An isoleucine on a strand just beyond an acidic loop is the most distinctive residue of this site, which also takes in neighboring helices. The target is a putative pre-16S rRNA nuclease from Mycoplasmatota, possibly one domain of it, and the binder is a 73-residue helical minibinder. Nothing here is measured in the laboratory: the structures and the effect of each mutation are computed.

Target sequence: MRKLGLDLGTKTCGFAITDLDEIIATSLENYHFSENDFEQALLQVEHYLSVYNNKIDGIVLGYPLKISGDKSERTLMVEAFRLKLIERFNLPVMLVNEQYSTKRATEVMLNAGLTRQKRKNHKDKLAAQIILQDYLEYYKNKWDLLKDGRIQ

Starting binder: MSEERRKLLDKAVDAHQKFMRAAHARVDEYEEMIENGSKYLSPGEIEALKAAIIVLLIAMRASTREIYKLLRQ

Here is the predicted structure of the unmutated complex.
Amino acid sequence: MRKLGLDLGTKTCGFAITDLDEIIATSLENYHFSENDFEQALLQVEHYLSVYNNKIDGIVLGYPLKISGDKSERTLMVEAFRLKLIERFNLPVMLVNEQYSTKRATEVMLNAGLTRQKRKNHKDKLAAQIILQDYLEYYKNKWDLLKDGRIQ
Amino acid sequence: MSEERRKLLDKAVDAHQKFMRAAHARVDEYEEMIENGSKYLSPGEIEALKAAIIVLLIAMRASTREIYKLLRQ
């Protein structure tokens, strides 16, 4: 089966998909929608579930904790969206903590060397792929231990 | 980071995404041929498709490693 990877923002959602053997993550798009209209993001998830003939058995969603480990408004937005995903699609949703991930390390390096706009553009293009690839490499075997969808 | 390095990284990211999407689509096509067309394929043809999938997955992993290496610089 496949996993679908999501990187949710207030007006964008990055999408990535695995192969059927769950070895490699590939970015699909960075989908744009009206700010805070998360129904549009849910409809795009529904589209990908259909495109892959219901062979997607789980969703991997980036979890943006602060470096301190505290929650932010963005963290709470993601938690609420996770509940909507479960309710709408009846699929498990795993949260991948971005604090200690490859995405965080990459983002720090890009911010050090790029303009503000260039840093944001690279982040948006690869973020969902990075989140999903981190899941495949580091968190795939921990699915049952993360029933609340958080990775420590 | 210099402007030249930024332009190189932009091109590398775009090339990586294009390659990954094309390779992934090819893997999916071969999986579909094995699953739905196997009544018309010889065992040798099925084995050739499986070998092609492995080659594509290896190339995709190599591309992912290279882009991650570039992003760390």
């Amino acid at each position: 089966m496949r996993k679908l990877g999501l990187d949710l923002g207030t007006k964008t959602c990055g999408f990535a998909i695995t192969d059927l053997d769950e070895i490699i993550a590939t970015s699909l798009e960075n989908y744009h929608f009206s700010e805070n209209d998360f129904e549009q993001a849910l409809l795009q998830v529904e589209h990908y579930l259909s495109v892959y003939n219901n062979k997607i058995d789980g969703i991997v969603l980036g979890y943006p904790l602060k470096i301190s480990g505290d929650k932010s408004e963005r963290t709470l937005m993601v938690e609420a969206f996770r509940l909507k995903l479960i309710e709408r699609f009846n699929l498990p949703v795993m949260l991948v903590n971005e604090q200690y991930s490859t995405k965080r390390a990459t983002e720090v390096m890009l911010n050090a060397g790029l303009t503000r706009q260039k840093r944001k553009n690279h982040k948006d293009k690869l973020a969902a792929q990075i989140i999903l690839q981190d899941y495949l490499e580091y968190y795939k075997n921990k699915w049952d231990l993360l029933k609340d969808g958080r990775i420590q | 980071m210099s402007e030249e390095r930024r332009k190189l990284l932009d091109k590398a990211v775009d090339a990586h995404q294009k390659f990954m999407r094309a390779a992934h689509a090819r893997v999916d096509e071969y999986e579909e041929m094995i699953e739905n067309g196997s009544k018309y394929l010889s065992p040798g043809e099925i084995e050739a498709l499986k070998a092609a999938i492995i080659v594509l997955l290896i190339a995709m992993r190599a591309s992912t490693r290279e882009i991650y290496k570039l992003l760390r610089q």

Mutations are always in the binder, and each candidate is built on the running best. The first is T64R, in helix 2, where the threonine only grazes target Q129. Next to the running best, the variant is predicted to bind worse. No reliable pose emerges, perhaps because a long, charged side chain fits poorly here.

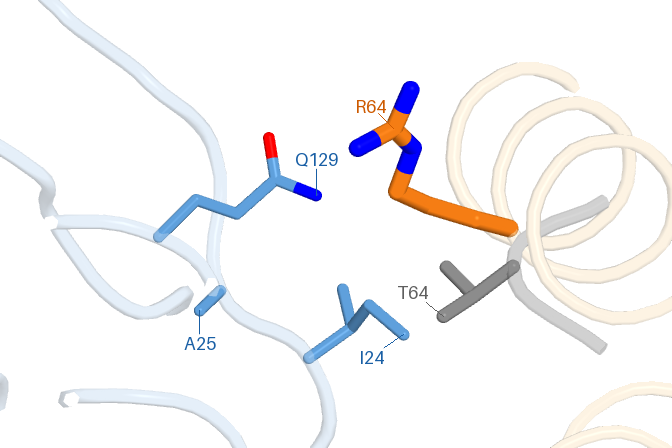
T64R near target I24, A25 and Q129, with the old side chain gray, the new one orange and target residues blue. Dashes in these pictures mark polar contacts in a single prediction; the description keeps to bonds found in a majority of the models.

H16F and R72Y replace a helix 1 histidine hydrogen-bonded to target Q129 and a helix 2 arginine resting on target M109. Together they are predicted to be highly detrimental to binding. The pose becomes uncertain. Phenylalanine cannot make the histidine's bond, but either mutation could be responsible.

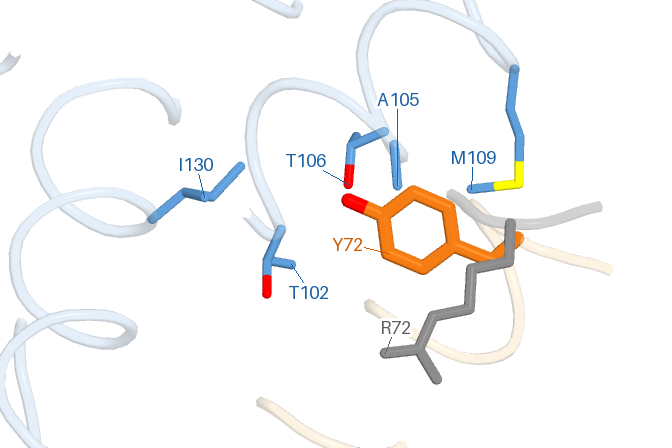
R72Y, overlaid on the earlier pose, near target T106, M109 and I130.

R6V alters a helix 1 arginine with no stable target contact. The calculations indicate that it strongly favors complex formation. The valine lies against target L114 and K118, probably supplying nonpolar contact while removing a positive charge near the lysine. This candidate becomes the running best.

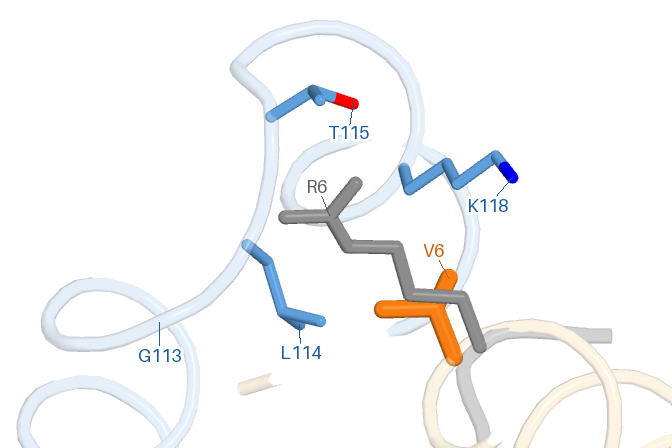
R6V beside target G113, L114 and K118.

The next candidate combines H16L, H24N, L71I and R72W. Binder H24 hydrogen-bonds to target R2 and T26 and lies against I17, T18 and D19. Binder L71 touches target T106 and L110, while H16 and R72 meet target Q129 and M109. The combination sharply decreases predicted affinity. No dependable pose results; losing the well-connected H24 ring is one possible cause.

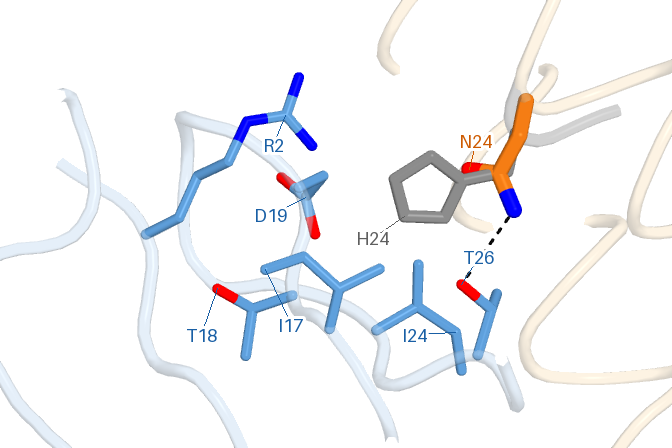
H24N among target R2, I17, T18, D19 and T26.

M1Q, D28Y, E31R and L57I come together. Binder M1 touches target G113 and L114, D28 forms a salt bridge with target R2, E31 lies on target L20 near the like-charged D21, and L57 contacts target D19 and I24. The set is predicted to lose by a wide margin. The model cannot place it reliably, and the loss of the D28 charge may outweigh any relief of repulsion at position 31.

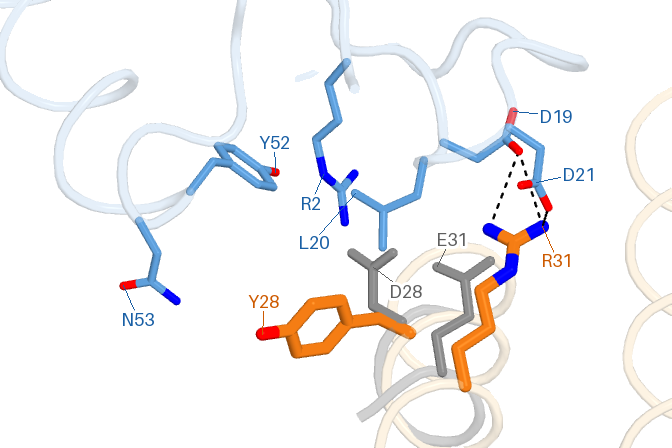
E31R and D28Y near target R2, L20 and D21.

R21P, H24D, E35D and Y68F alter the H24 contacts, the hydrogen bonds from R21 to target S27, the salt bridge from E35 to target K55, and the packing of Y68 on target T102, I130 and Q133. Predicted binding is greatly weakened relative to the running best, with no trustworthy pose. Proline may distort helix 1, although its effect is not isolated.

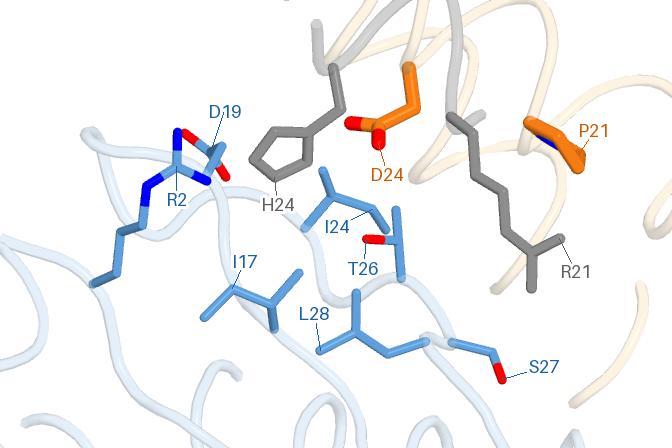
H24D and R21P near target R2, I17, T26 and S27.

V13I enlarges a helix 1 residue nestled against target H122, K125 and L126. The variant is predicted to bind about as well as the running best. Isoleucine keeps the same partners, suggesting room for an extra carbon but little reward, and binder R72 leaves target M109. The running best stands.

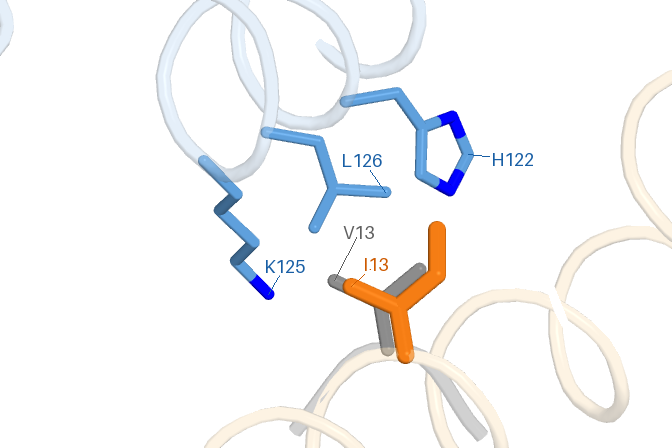
V13I against target H122, K125 and L126.

E35L replaces the helix 1 glutamate paired with target K55. Applied to this binder, it is predicted to be severely detrimental, and the pose is no longer well defined. Leucine cannot form the salt bridge, so this lone mutation suggests that the charge pair helps anchor the binder.

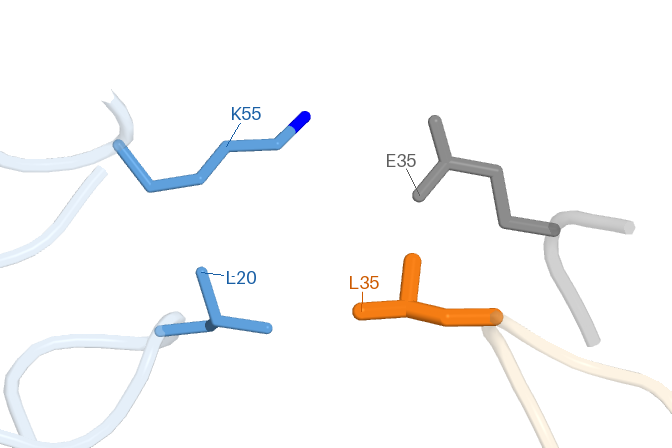
E35L near target L20 and K55.

D10L and V13Y change an aspartate hydrogen-bonded to target H122 and the valine against target H122, K125 and L126. The calculations indicate that they disfavor complex formation. The binder shifts: both new residues meet target M109, L10 also reaches G113, and binder V6 loses target L114 and K118. Tyrosine may be too bulky for the valine's place.

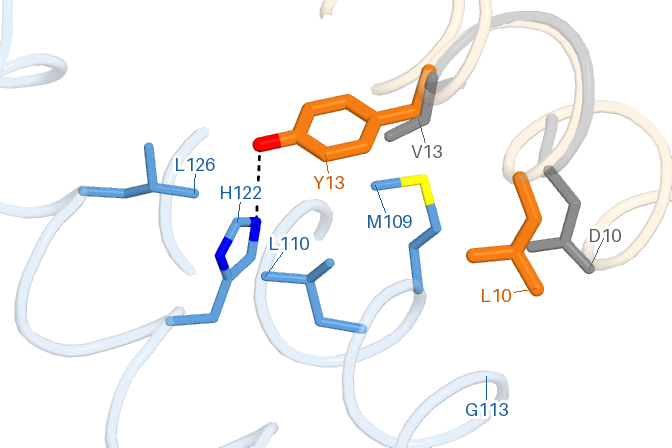
V13Y and D10L near target M109, G113, H122 and L126, with the old binder overlaid on the new pose.

E3I, R61E, L71N and R72Y replace residues that respectively pair with target K118 and rest on target I24, T106 with L110, and M109. The changes greatly decrease predicted affinity. No credible pose remains. Losing a salt bridge and making a nonpolar contact polar could both contribute.

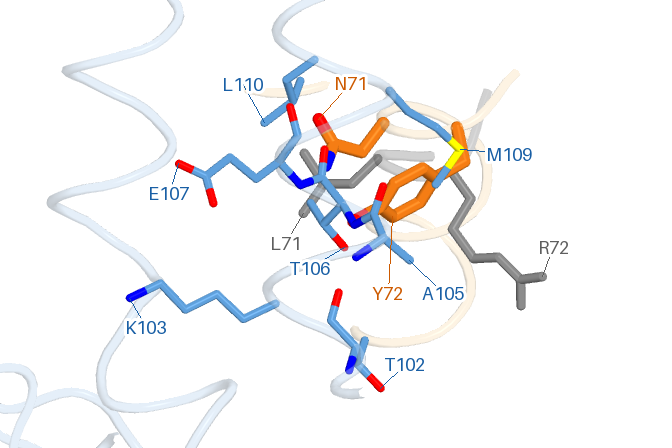
L71N and R72Y, overlaid on the earlier pose, near target T106, M109 and L110.

R21Q and R61I replace two arginines, the first hydrogen-bonded to target S27 and the second lying on target I24. The pair is a predicted winner for binding. Q21 bonds to the backbone of target S27 and L28, I61 brushes target I23 and I24, and binder H24 trades its bond to target T26 for one to Y52. An amide plausibly suits the strand's backbone and isoleucine its nonpolar side chains, but the credit cannot be divided. Both are carried forward.

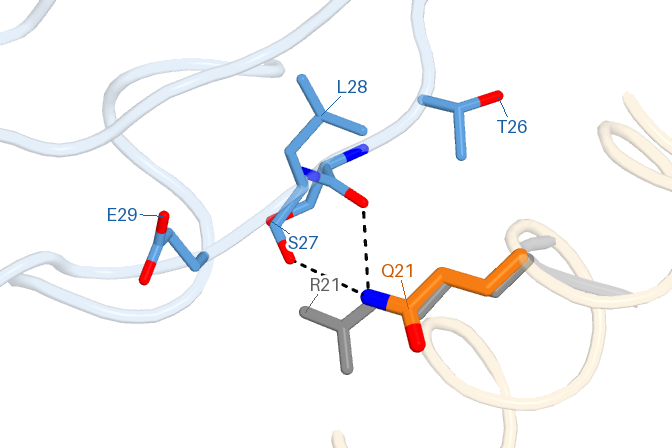
R21Q beside target T26, S27 and L28.

Q17D, H24N, L57G and L71E follow. Binder Q17 bonds to the backbone of target K125 and touches L126, H24 engages target I17, T26 and Y52, L57 rests on target D19, and L71 skims target M109 and L126. Predicted binding is much weaker than for the running best. The pose is unresolved; shorter side chains may fail to reach their partners, and glycine may destabilize helix 2.

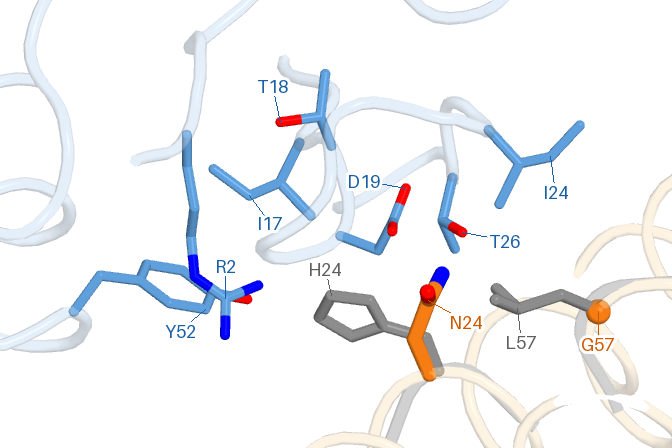
H24N and L57G, overlaid on the earlier pose, near target I17, D19, T26 and Y52.

I67M changes a helix 2 residue in only marginal contact with target L126. The variant is predicted to bind far worse. Methionine holds no lasting target contact, and binder L9, D10 and V13 lose contacts with target H122 or K125. The isoleucine may support the arrangement of the helices, since its own contact hardly explains the loss.

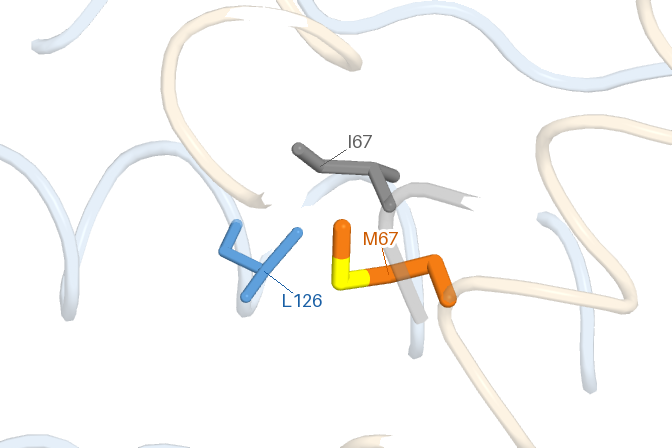
I67M near target L126.

L57K puts a positive charge in helix 2 where leucine rests on target D19. It is predicted to be neutral for binding. Lysine forms salt bridges with target D19 and D21, while binder L9 leaves target H122. The cost of stripping water from the charges may offset the gain. The mutation is not kept at this step.

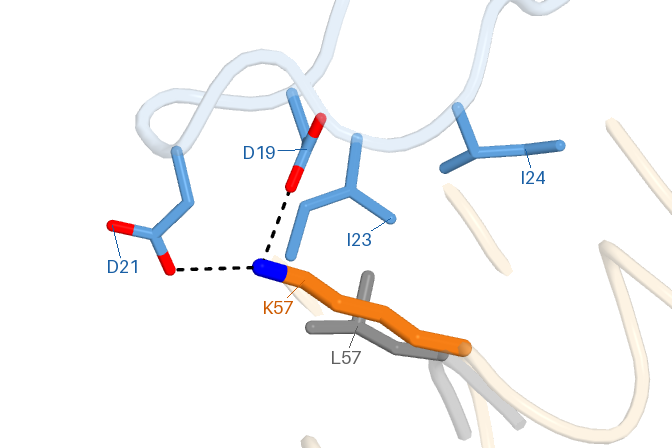
L57K near target D19, D21 and I24.

L9I, D10V, V13I and L57K are then combined. Binder L9 touches target H122, D10 bonds to target H122 and K125, V13 lies on target K125 and L126, and L57 meets target D19. The calculations indicate that the set favors complex formation. In a shifted pose, I9 grazes target M109, V10 sits on L114 and H122, I13 on L126, and K57 bridges D19 and D21. V13I and L57K are each neutral alone, so the gain may come from positions 9 and 10 or from the combination. All four enter the running best.

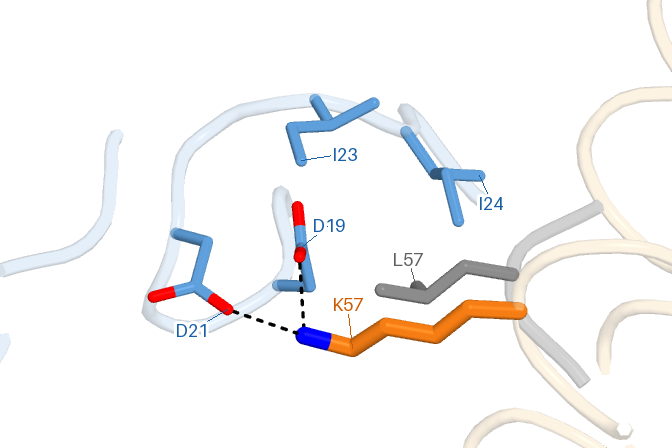
L57K with target D19, D21, I23 and I24.

R65K shortens a helix 2 residue that forms a salt bridge with target E137. The change leaves predicted affinity essentially unaltered. Lysine makes no persistent target contact, suggesting that this bridge contributes little. Arginine is retained.

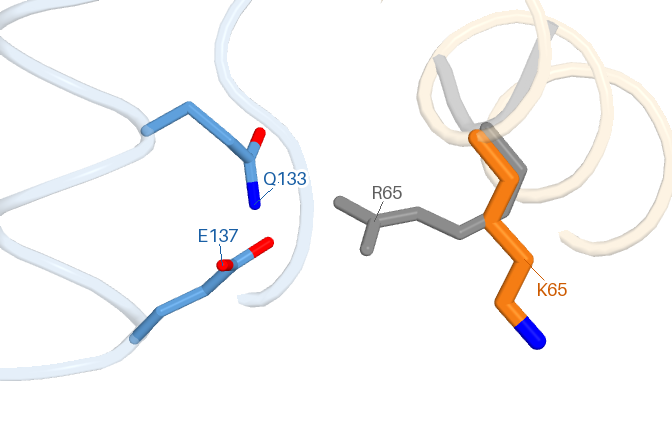
R65K near target Q133 and E137.

I9L, V10D, Q21K and Y68F come next. Binder I9 grazes target M109, V10 covers target L114 and H122, Q21 bonds to target S27 and L28, and Y68 lies on target I130 and Q133 while bonding to D134. The set is predicted to lose heavily. L9 just reaches target R119, D10 meets K118 and H122, K21 only brushes the strand, and F68 keeps its packing without the hydrogen bond. The lost bonds and nonpolar contact may all matter.

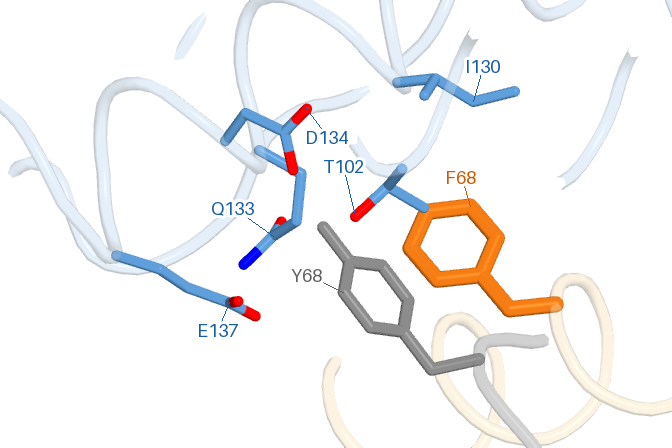
Y68F among target I130, Q133 and D134.

V6R, V10D, Q21R and K57L restore starting residues. They remove contacts of V6 with target G113, V10 with L114 and H122, Q21 with S27 and L28, and K57 with D19, D21 and I24. Predicted binding is greatly weakened, and no convincing pose is found. This agrees with the earlier gain from R6V, although all four reversions could contribute.

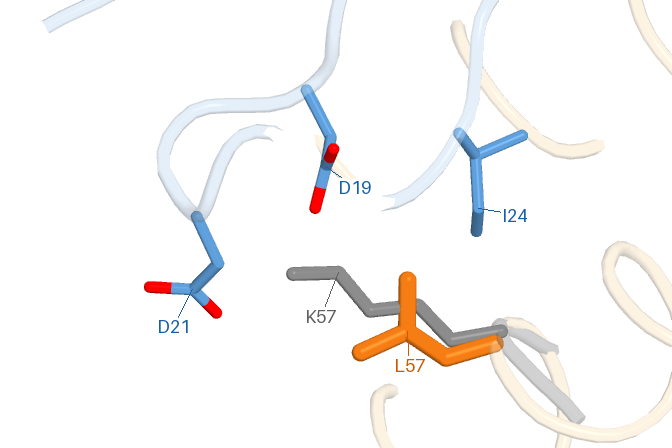
K57L, overlaid on the earlier pose, near target D19, D21 and I24.

The overall best design carries R6V, L9I, D10V, V13I, R21Q, L57K and R61I. It has a confidently modelled interface and is predicted to bind far better than the start.

Final binder: MSEERVKLIVKAIDAHQKFMQAAHARVDEYEEMIENGSKYLSPGEIEALKAAIIVLKIAMIASTREIYKLLRQ

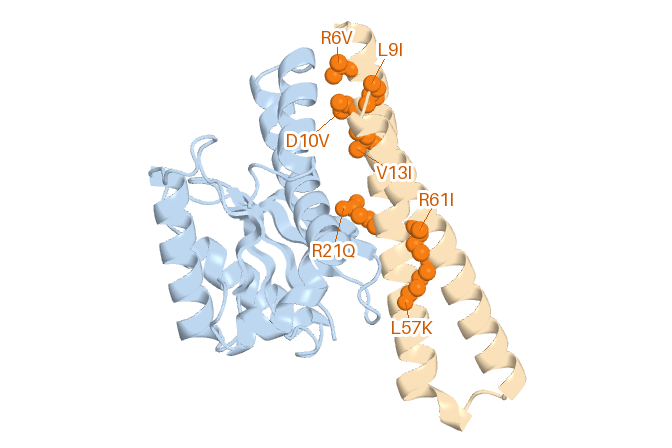
The final complex, with the target pale blue, the binder pale orange and side chains that differ from the start as orange spheres.

Against this target, the predictions favor compact nonpolar residues at binder positions 6, 10 and 13, facing target G113, L114, H122 and L126, with the clearest evidence for V6. Further along helix 1 they favor hydrogen-bonding side chains: Q17 toward target S27 and Q129, Q21 toward the strand backbone, and H24 toward Y52. Acidic D28 and E35 meet target R2 and K55, though only E35 is tested alone.

In helix 2, the favored design sets M60 and I61 against target I24, and Y68 and L71 against target I130. K57 complements the acidic loop without a predicted gain by itself. The predictions argue against leucine at 35, arginine at 6 or 64, and methionine at 67. Combinations that replace H24, put tyrosine at 13 or return aspartate to 10 also fare poorly, with individual blame uncertain.